User: A lysine on a helix near the end of the target chain offers both a charged tip and a greasy stem. How does a binder use the site around it? The target is a 3'-5' exonuclease from the Vibrio harveyi group.

Target sequence: MKIIWIDIETSGPDAFDQVIELGWVCSESKGSHLYKLPEHSEIHPSNSALTGITKDELDRGGLDTFVLPPVFVGKVWCSYNLQYDIDWINLTLLANEQPPLNDVPGVCLADVYKEYLDNNYPISMQRVLAIIKSERIVAHRAYQDALDHYHLFQHIKNNAPLLLKKHLKLHNPKPV

Starting minibinder: SKSEIFVDLIFGDIDDDEAMLELIRAYLEESKGNKELYSRSKDIIDNNDDIIYILIKISKLIEEFEQ

Advisor: That lysine is Lys165. From the binder's first helix, Asp8 forms a salt bridge with it and Val7 leans against it, while Phe11 nestles among target Ile3, Val107, Phe153, Leu164, Lys165 and Leu168. Binder Asp15 and Asp17 pair with target Lys2, and the fourth helix covers target Pro105, Leu168 and Leu170. All structures and outcomes here are computed, so real binding may differ.

User: In the binder's fourth helix, Lys60 grazes target Leu168 and Glu63 has no steady partner. Would K60N with E63N strengthen the grip?

Advisor: No, the predicted grip weakens. The variant cannot be placed reliably, and such sparse original contacts don't explain why. The starting design remains the current lead.

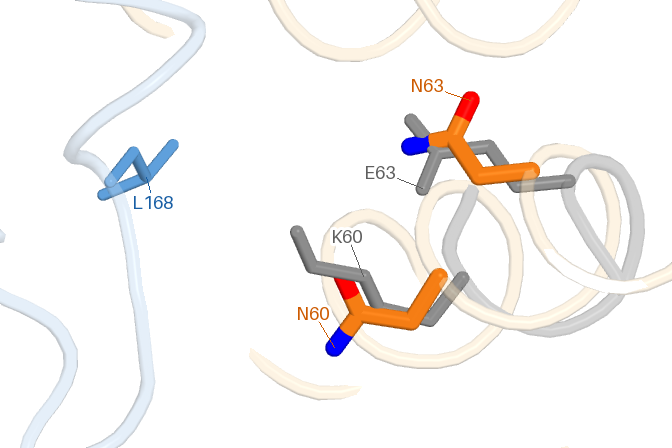
K60N and E63N near target Leu168, with old side chains gray, new ones orange and target residues blue, as in every close-up. Dashes in these pictures mark polar contacts in a single prediction; the text follows the consensus of the predictions, so the two can differ.

User: Binder Phe6 and Arg25, in the first and second helices, lack steady contacts, while Ile56, in the fourth, rests on target Pro105, Leu168 and Leu170. Do F6L, R25Y and I56T weaken the interaction?

Advisor: No, it is predicted to tighten, and all three are kept. Thr56 retains those neighbours, while Leu6 and Tyr25 make no steady contact. Binder Lys60 gains a hydrogen bond to the target's Leu168 backbone, although Asp15 loses its salt bridge. The smaller threonine may let the helix settle differently, but its effect isn't isolated.

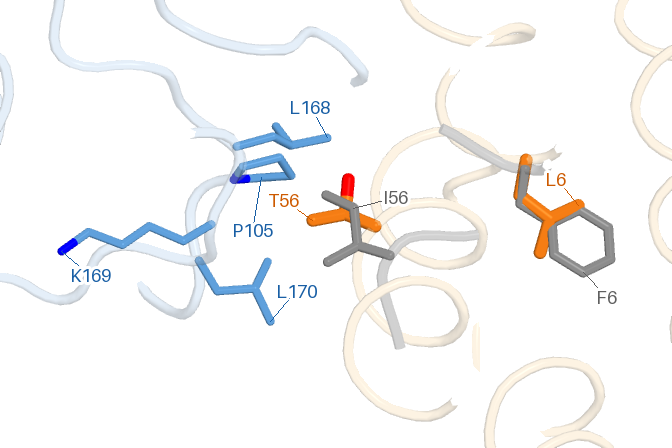
I56T and F6L, with target Pro105, Leu168, Lys169 and Leu170.

User: Say we introduce D17E, I52L and T56I. Asp17, in the second helix, pairs with target Lys2; Ile52, in the fourth, touches target Lys2, Gly74 and Pro105; Thr56 sits as described. Gain, loss or no change?

Advisor: A large predicted loss, with no dependable binding position. These conservative replacements alter reach and branching at several contacts at once, which may spoil the fit. The current lead stays.

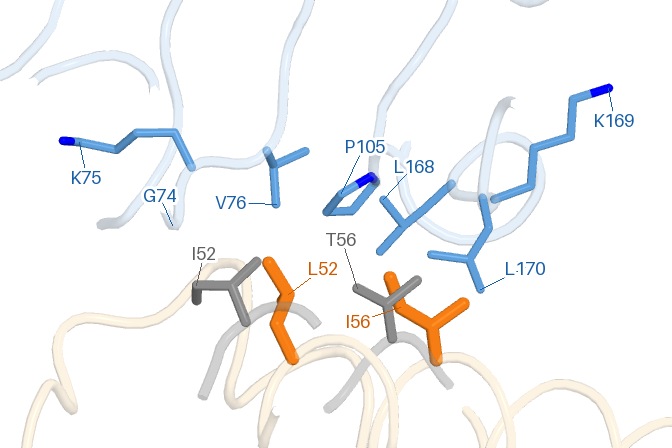
I52L and T56I near target Gly74, Pro105, Leu168 and Leu170.

User: Rank M20L, K60N and I62V against the current lead. Met20, in the second helix, touches target Lys2; Lys60 bonds to the target's Leu168 backbone and touches Lys169; nearby Ile62 has no partner.

Advisor: The variant appears stronger in the prediction and takes over. Leu20 still touches Lys2, Asn60 keeps the backbone bond, and Val62 stays free. Binder Ser3 and Leu6 now meet target Lys165, and Val7 reaches Pro161, though Asp8 loses its salt bridge. K60N also featured in a losing variant, so its companions evidently matter.

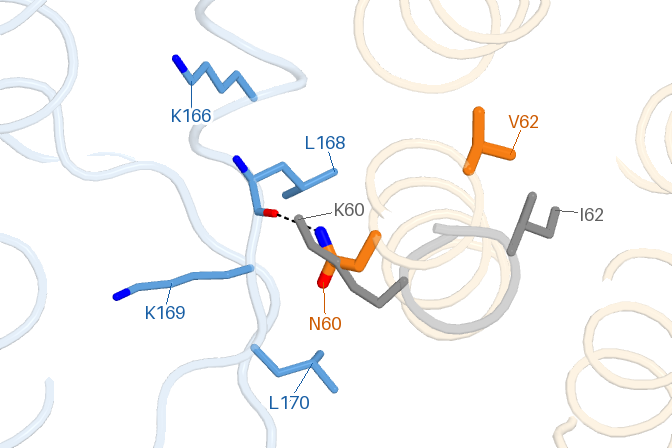
K60N and I62V, with target Lys166, Leu168, Lys169 and Leu170.

User: Loop residue Asp50 brushes target Gly74, and Glu63 now forms a salt bridge with target Lys165. Is the binder improved by D50Q and E63Y?

Advisor: It appears not; predicted binding worsens greatly, and both are dropped. Gln50 only skims target Val73 and Gly74, and Tyr63 finds no steady partner. Binder Asp8 regains Lys165, but Ser3 and Leu6 lose it. Position 63 may need a compact polar group to engage that lysine.

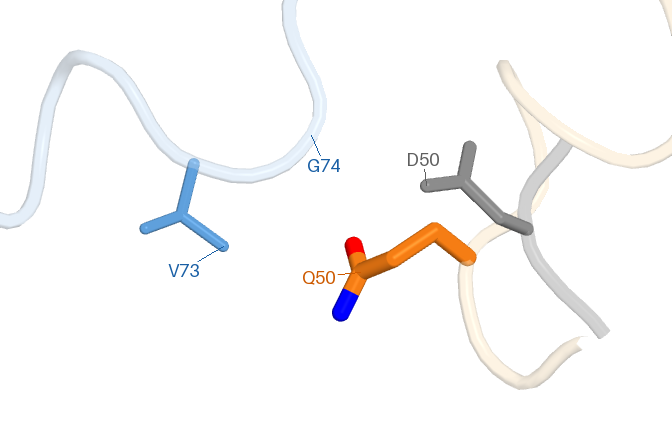
D50Q beside target Val73 and Gly74.

User: Ser3, in the first helix, touches target Lys165, and Thr56 lies against target Pro105, Leu168, Lys169 and Leu170. Would S3D and T56W strengthen the grip?

Advisor: No, it is expected to weaken sharply, so neither stays. No convincing complex emerges. Tryptophan is probably too bulky for threonine's niche, though Asp3 may share the blame.

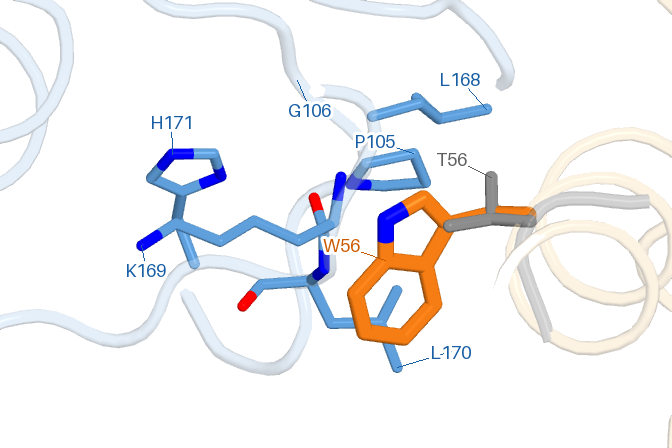
T56W, overlaid on the earlier design's pose, near target Pro105, Leu168 and Leu170.

User: Ile51, in the fourth helix, has no steady contact, while Glu63 still pairs with target Lys165. Do I51V and E63N weaken the interaction?

Advisor: No, the modelled interaction tightens, giving a new lead. Asn63 hydrogen-bonds to Lys165, and Val51 stays free. Binder Asp15 trades a bond to the target's Met1 backbone for one from its own backbone to Lys2. A neutral amide seems sufficient at 63, at least in this background.

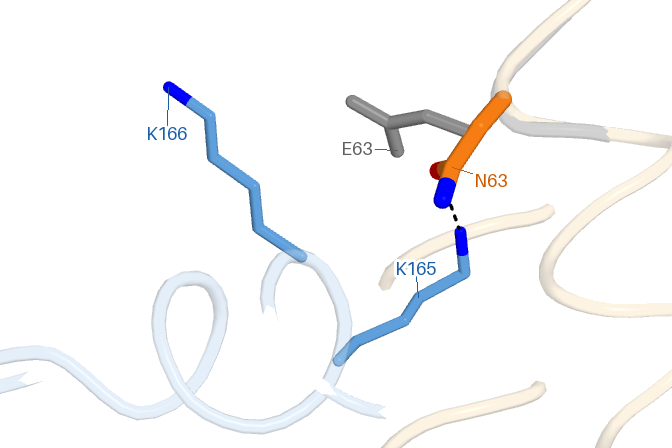
E63N beside target Lys165 and Lys166.

User: Say we make D15H, D17I and T56N. Loop residue Asp15 contacts target Met1 and Lys2, Asp17 pairs with Lys2, and Thr56 occupies its niche by target Leu168. Gain, loss or neither?

Advisor: A steep computed loss, so the current lead holds. The variant's placement is uncertain. Removing both acids beside Lys2 plausibly costs attraction, and asparagine lacks threonine's methyl group for the nonpolar niche.

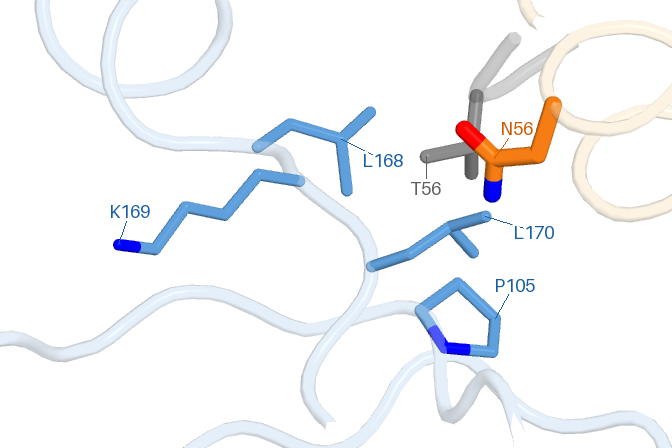
T56N among target Pro105, Leu168, Lys169 and Leu170.

User: Ser3 now hydrogen-bonds to target Lys165, loop residue Gly12 skims target Met1 and Lys157, and Lys57, in the fourth helix, touches target Leu170. How does the variant with S3P, G12R and K57I rank?

Advisor: The current lead is predicted to bind far more strongly and stays. Pro3 loses Lys165, Arg12 only brushes Met1, and Ile57 keeps Leu170. Binder Leu6 and Val7 also shed contacts. Proline has no hydroxyl to offer, which may help loosen the first helix.

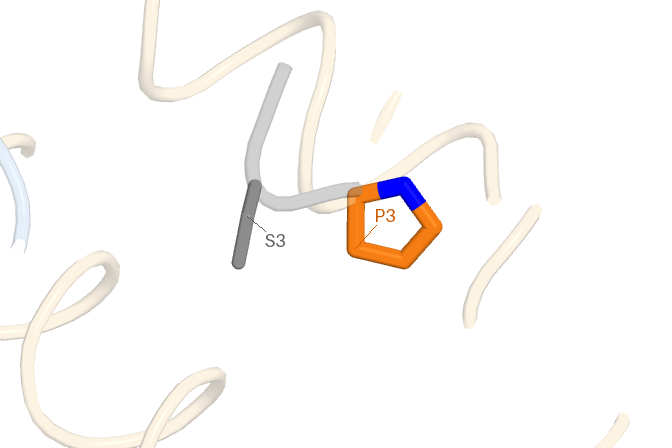
S3P, with the old binder overlaid on the new pose and no target residue close enough to draw.

User: Glu4, in the first helix, grazes target Leu162, as Asp50 does target Gly74. Do E4M and D50Y improve the binder?

Advisor: Apparently not; predicted binding falls a long way, and both are discarded. The variant has no well-defined position. Those faint contacts explain little, though losing two acids might reduce attraction to this lysine-rich site.

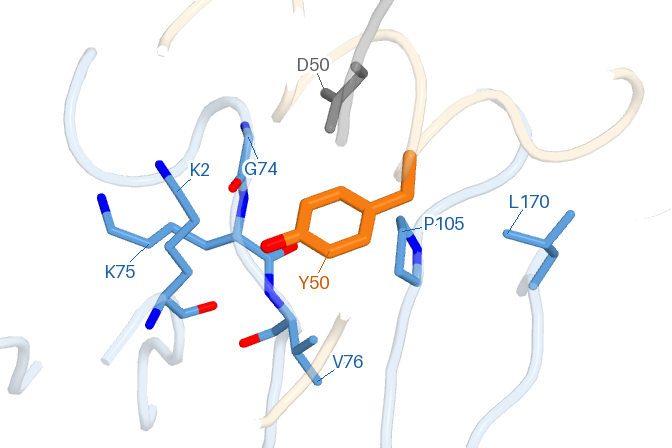
D50Y, overlaid on the earlier design's pose, near target Lys2, Gly74, Lys75 and Val76.

User: Asp15 touches target Met1 and bonds through its backbone to Lys2, while Leu65's predecessor Phe65, in the fourth helix, has no partner. Would D15E and F65L strengthen the grip?

Advisor: Yes, predicted binding strengthens, and both carry forward. Glu15 keeps those contacts, lies along Lys2, and adds hydrogen bonds to target Ser27 and the Met1 backbone. Its extra carbon probably supplies the reach. Leu65 stays free, though an indirect contribution is possible.

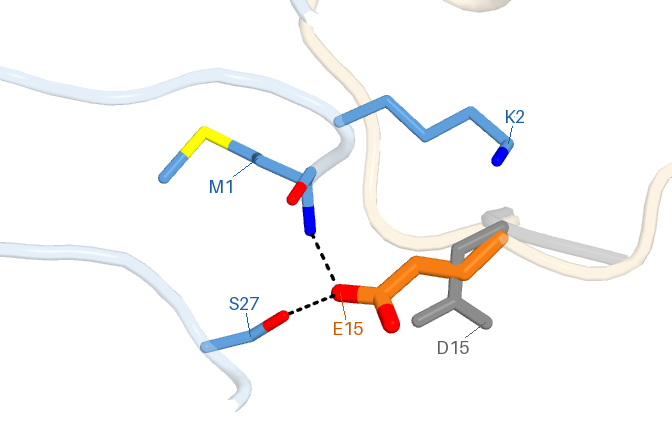
D15E with target Met1, Lys2 and Ser27.

User: Ile10, in the first helix, rests on target Leu168, Asp50 skims target Gly74, and Lys57 touches target Leu170. Do I10T, D50S and K57Q weaken the interaction?

Advisor: Yes, greatly in the prediction, so none is kept. Thr10 and Gln57 scarcely reach their leucines, and Ser50 loses touch. Binder Tyr53 and Asn63 gain backbone bonds to the target, but these apparently cannot offset thinner nonpolar contact.

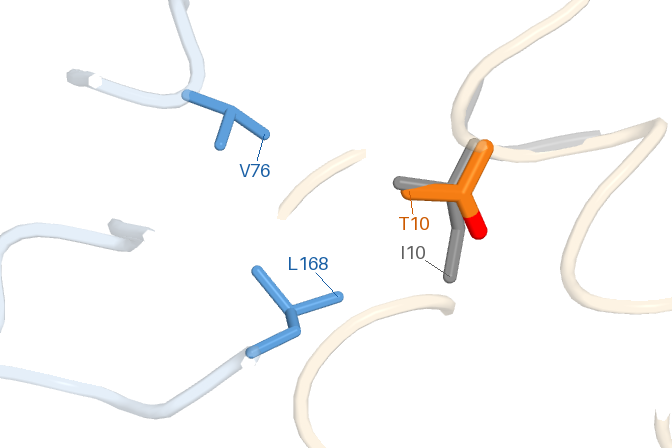
I10T near target Val76 and Leu168.

User: Say we try S3T, E4L and E15D. Ser3 bonds to target Lys165, Glu4 grazes target Leu162, and Glu15 spans target Met1, Lys2 and Ser27. Gain, loss or no change?

Advisor: A large modelled loss, leaving the current lead in place. Leu4 settles against Leu162, but Thr3 touches Lys165 without the hydrogen bond, and Asp15 no longer reaches Ser27. Those missing bonds may outweigh the added contact.

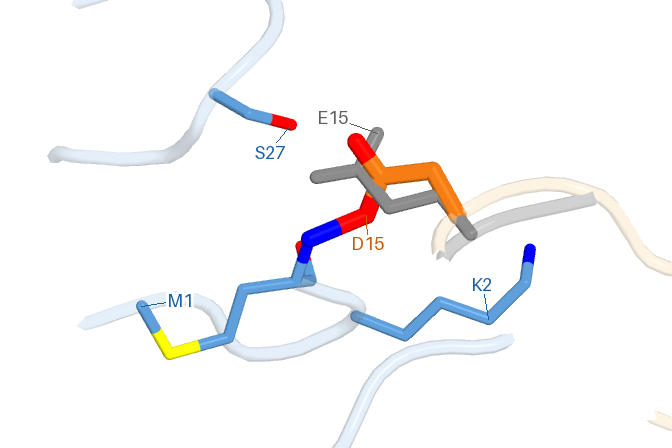
E15D with target Met1, Lys2 and Ser27.

User: Rank I5Y, A19E and Y53I against the current lead. Ile5 and Ala19, in the first and second helices, lack steady contacts; Tyr53, in the fourth, touches target Asp103 and Leu170.

Advisor: The variant is predicted to be stronger and becomes the lead. Ile53 leaves both partners for target Pro105, whose ring may suit a compact nonpolar side chain. Tyr5 and Glu19 have no steady contacts, but could contribute through folding or charge.

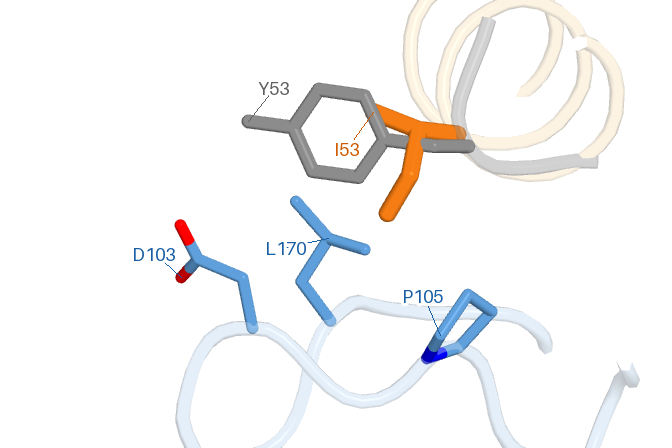
Y53I near target Asp103, Pro105 and Leu170.

User: Leu6 lies against target Lys165, and Asp50 still brushes target Gly74. Is the binder improved by L6V and D50N?

Advisor: It seems not; computed binding is much worse, and both are rejected. Asn50 still brushes Gly74, but Val6 loses Lys165, and binder Val7 loses target Pro161 and Leu162. Valine may be too short to reach the lysine's stem.

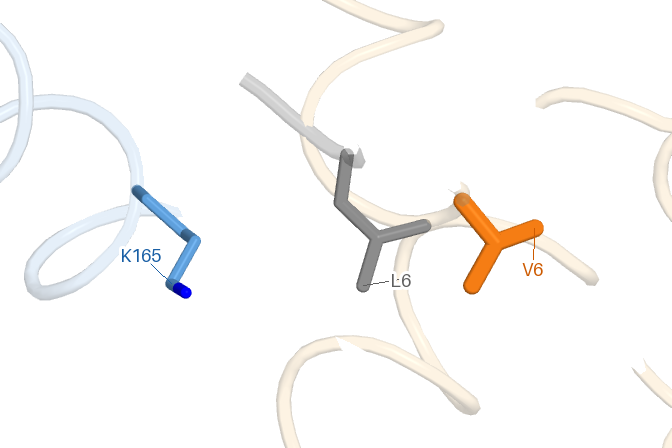
L6V beside target Lys165.

User: Ile10 rests on target Leu168, Gly12 skims target Met1 and Lys157, and Ser59, in the fourth helix, touches target Lys165. Would I10L, G12F and S59R strengthen the grip?

Advisor: No, the expected grip is far weaker, so the current lead stands. The variant cannot be positioned with confidence. Arginine could crowd and repel Lys165, and phenylalanine could strain the glycine loop, but neither is tested alone.

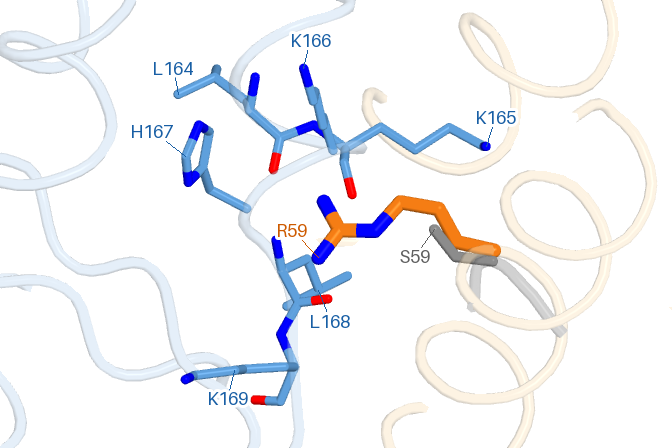
S59R, overlaid on the earlier design's pose, near target Leu164, Lys165 and Leu168.

User: Which design is best overall?

Advisor: The lead that gained I5Y, A19E and Y53I. It is predicted to bind far better than the starting design, with a confidently modelled interface.

Final sequence: SKSEYLVDLIFGDIEDDEELLELIYAYLEESKGNKELYSRSKDIIDNNDDVIIILTKISNLVNELEQ

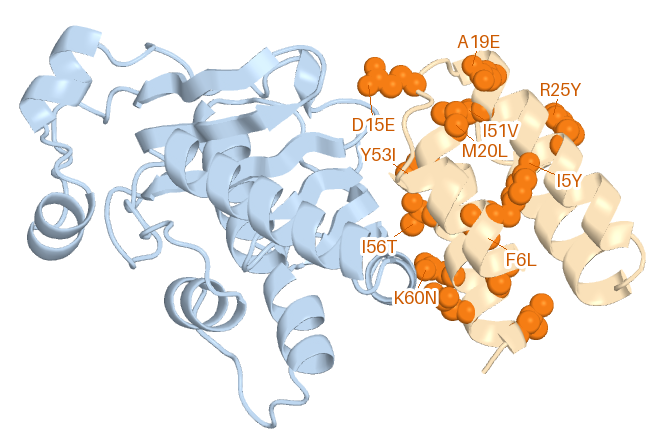
The final complex, with the target pale blue, the binder pale orange and side chains that differ from the start as orange spheres.

User: What does this target want from a binder?

Advisor: The predictions favor surrounding target Lys165 with small polar groups, binder Ser3, Ser59 and Asn63, and nonpolar Leu6 and Val7 along its stem. Binder Phe11, never varied, fills the hydrophobic pocket, with Ile10 against target Leu168.

Across target Pro105, Leu168 and Leu170, they favor compact binder side chains: Ile52, Ile53 and Thr56, with Lys57 alongside and Asn60 bonding to the target backbone. Around target Lys2, they favor long, acidic Glu15, acidic Asp17 and nonpolar Leu20.

They disfavor bulk at binder positions 12, 56, 59 and 63, shorter side chains at 6, 10 and 15, and replacing Ser3 or Asp50, although Asp50's contacts don't explain its apparent value. Every variant combines replacements, so each single-position preference remains an inference.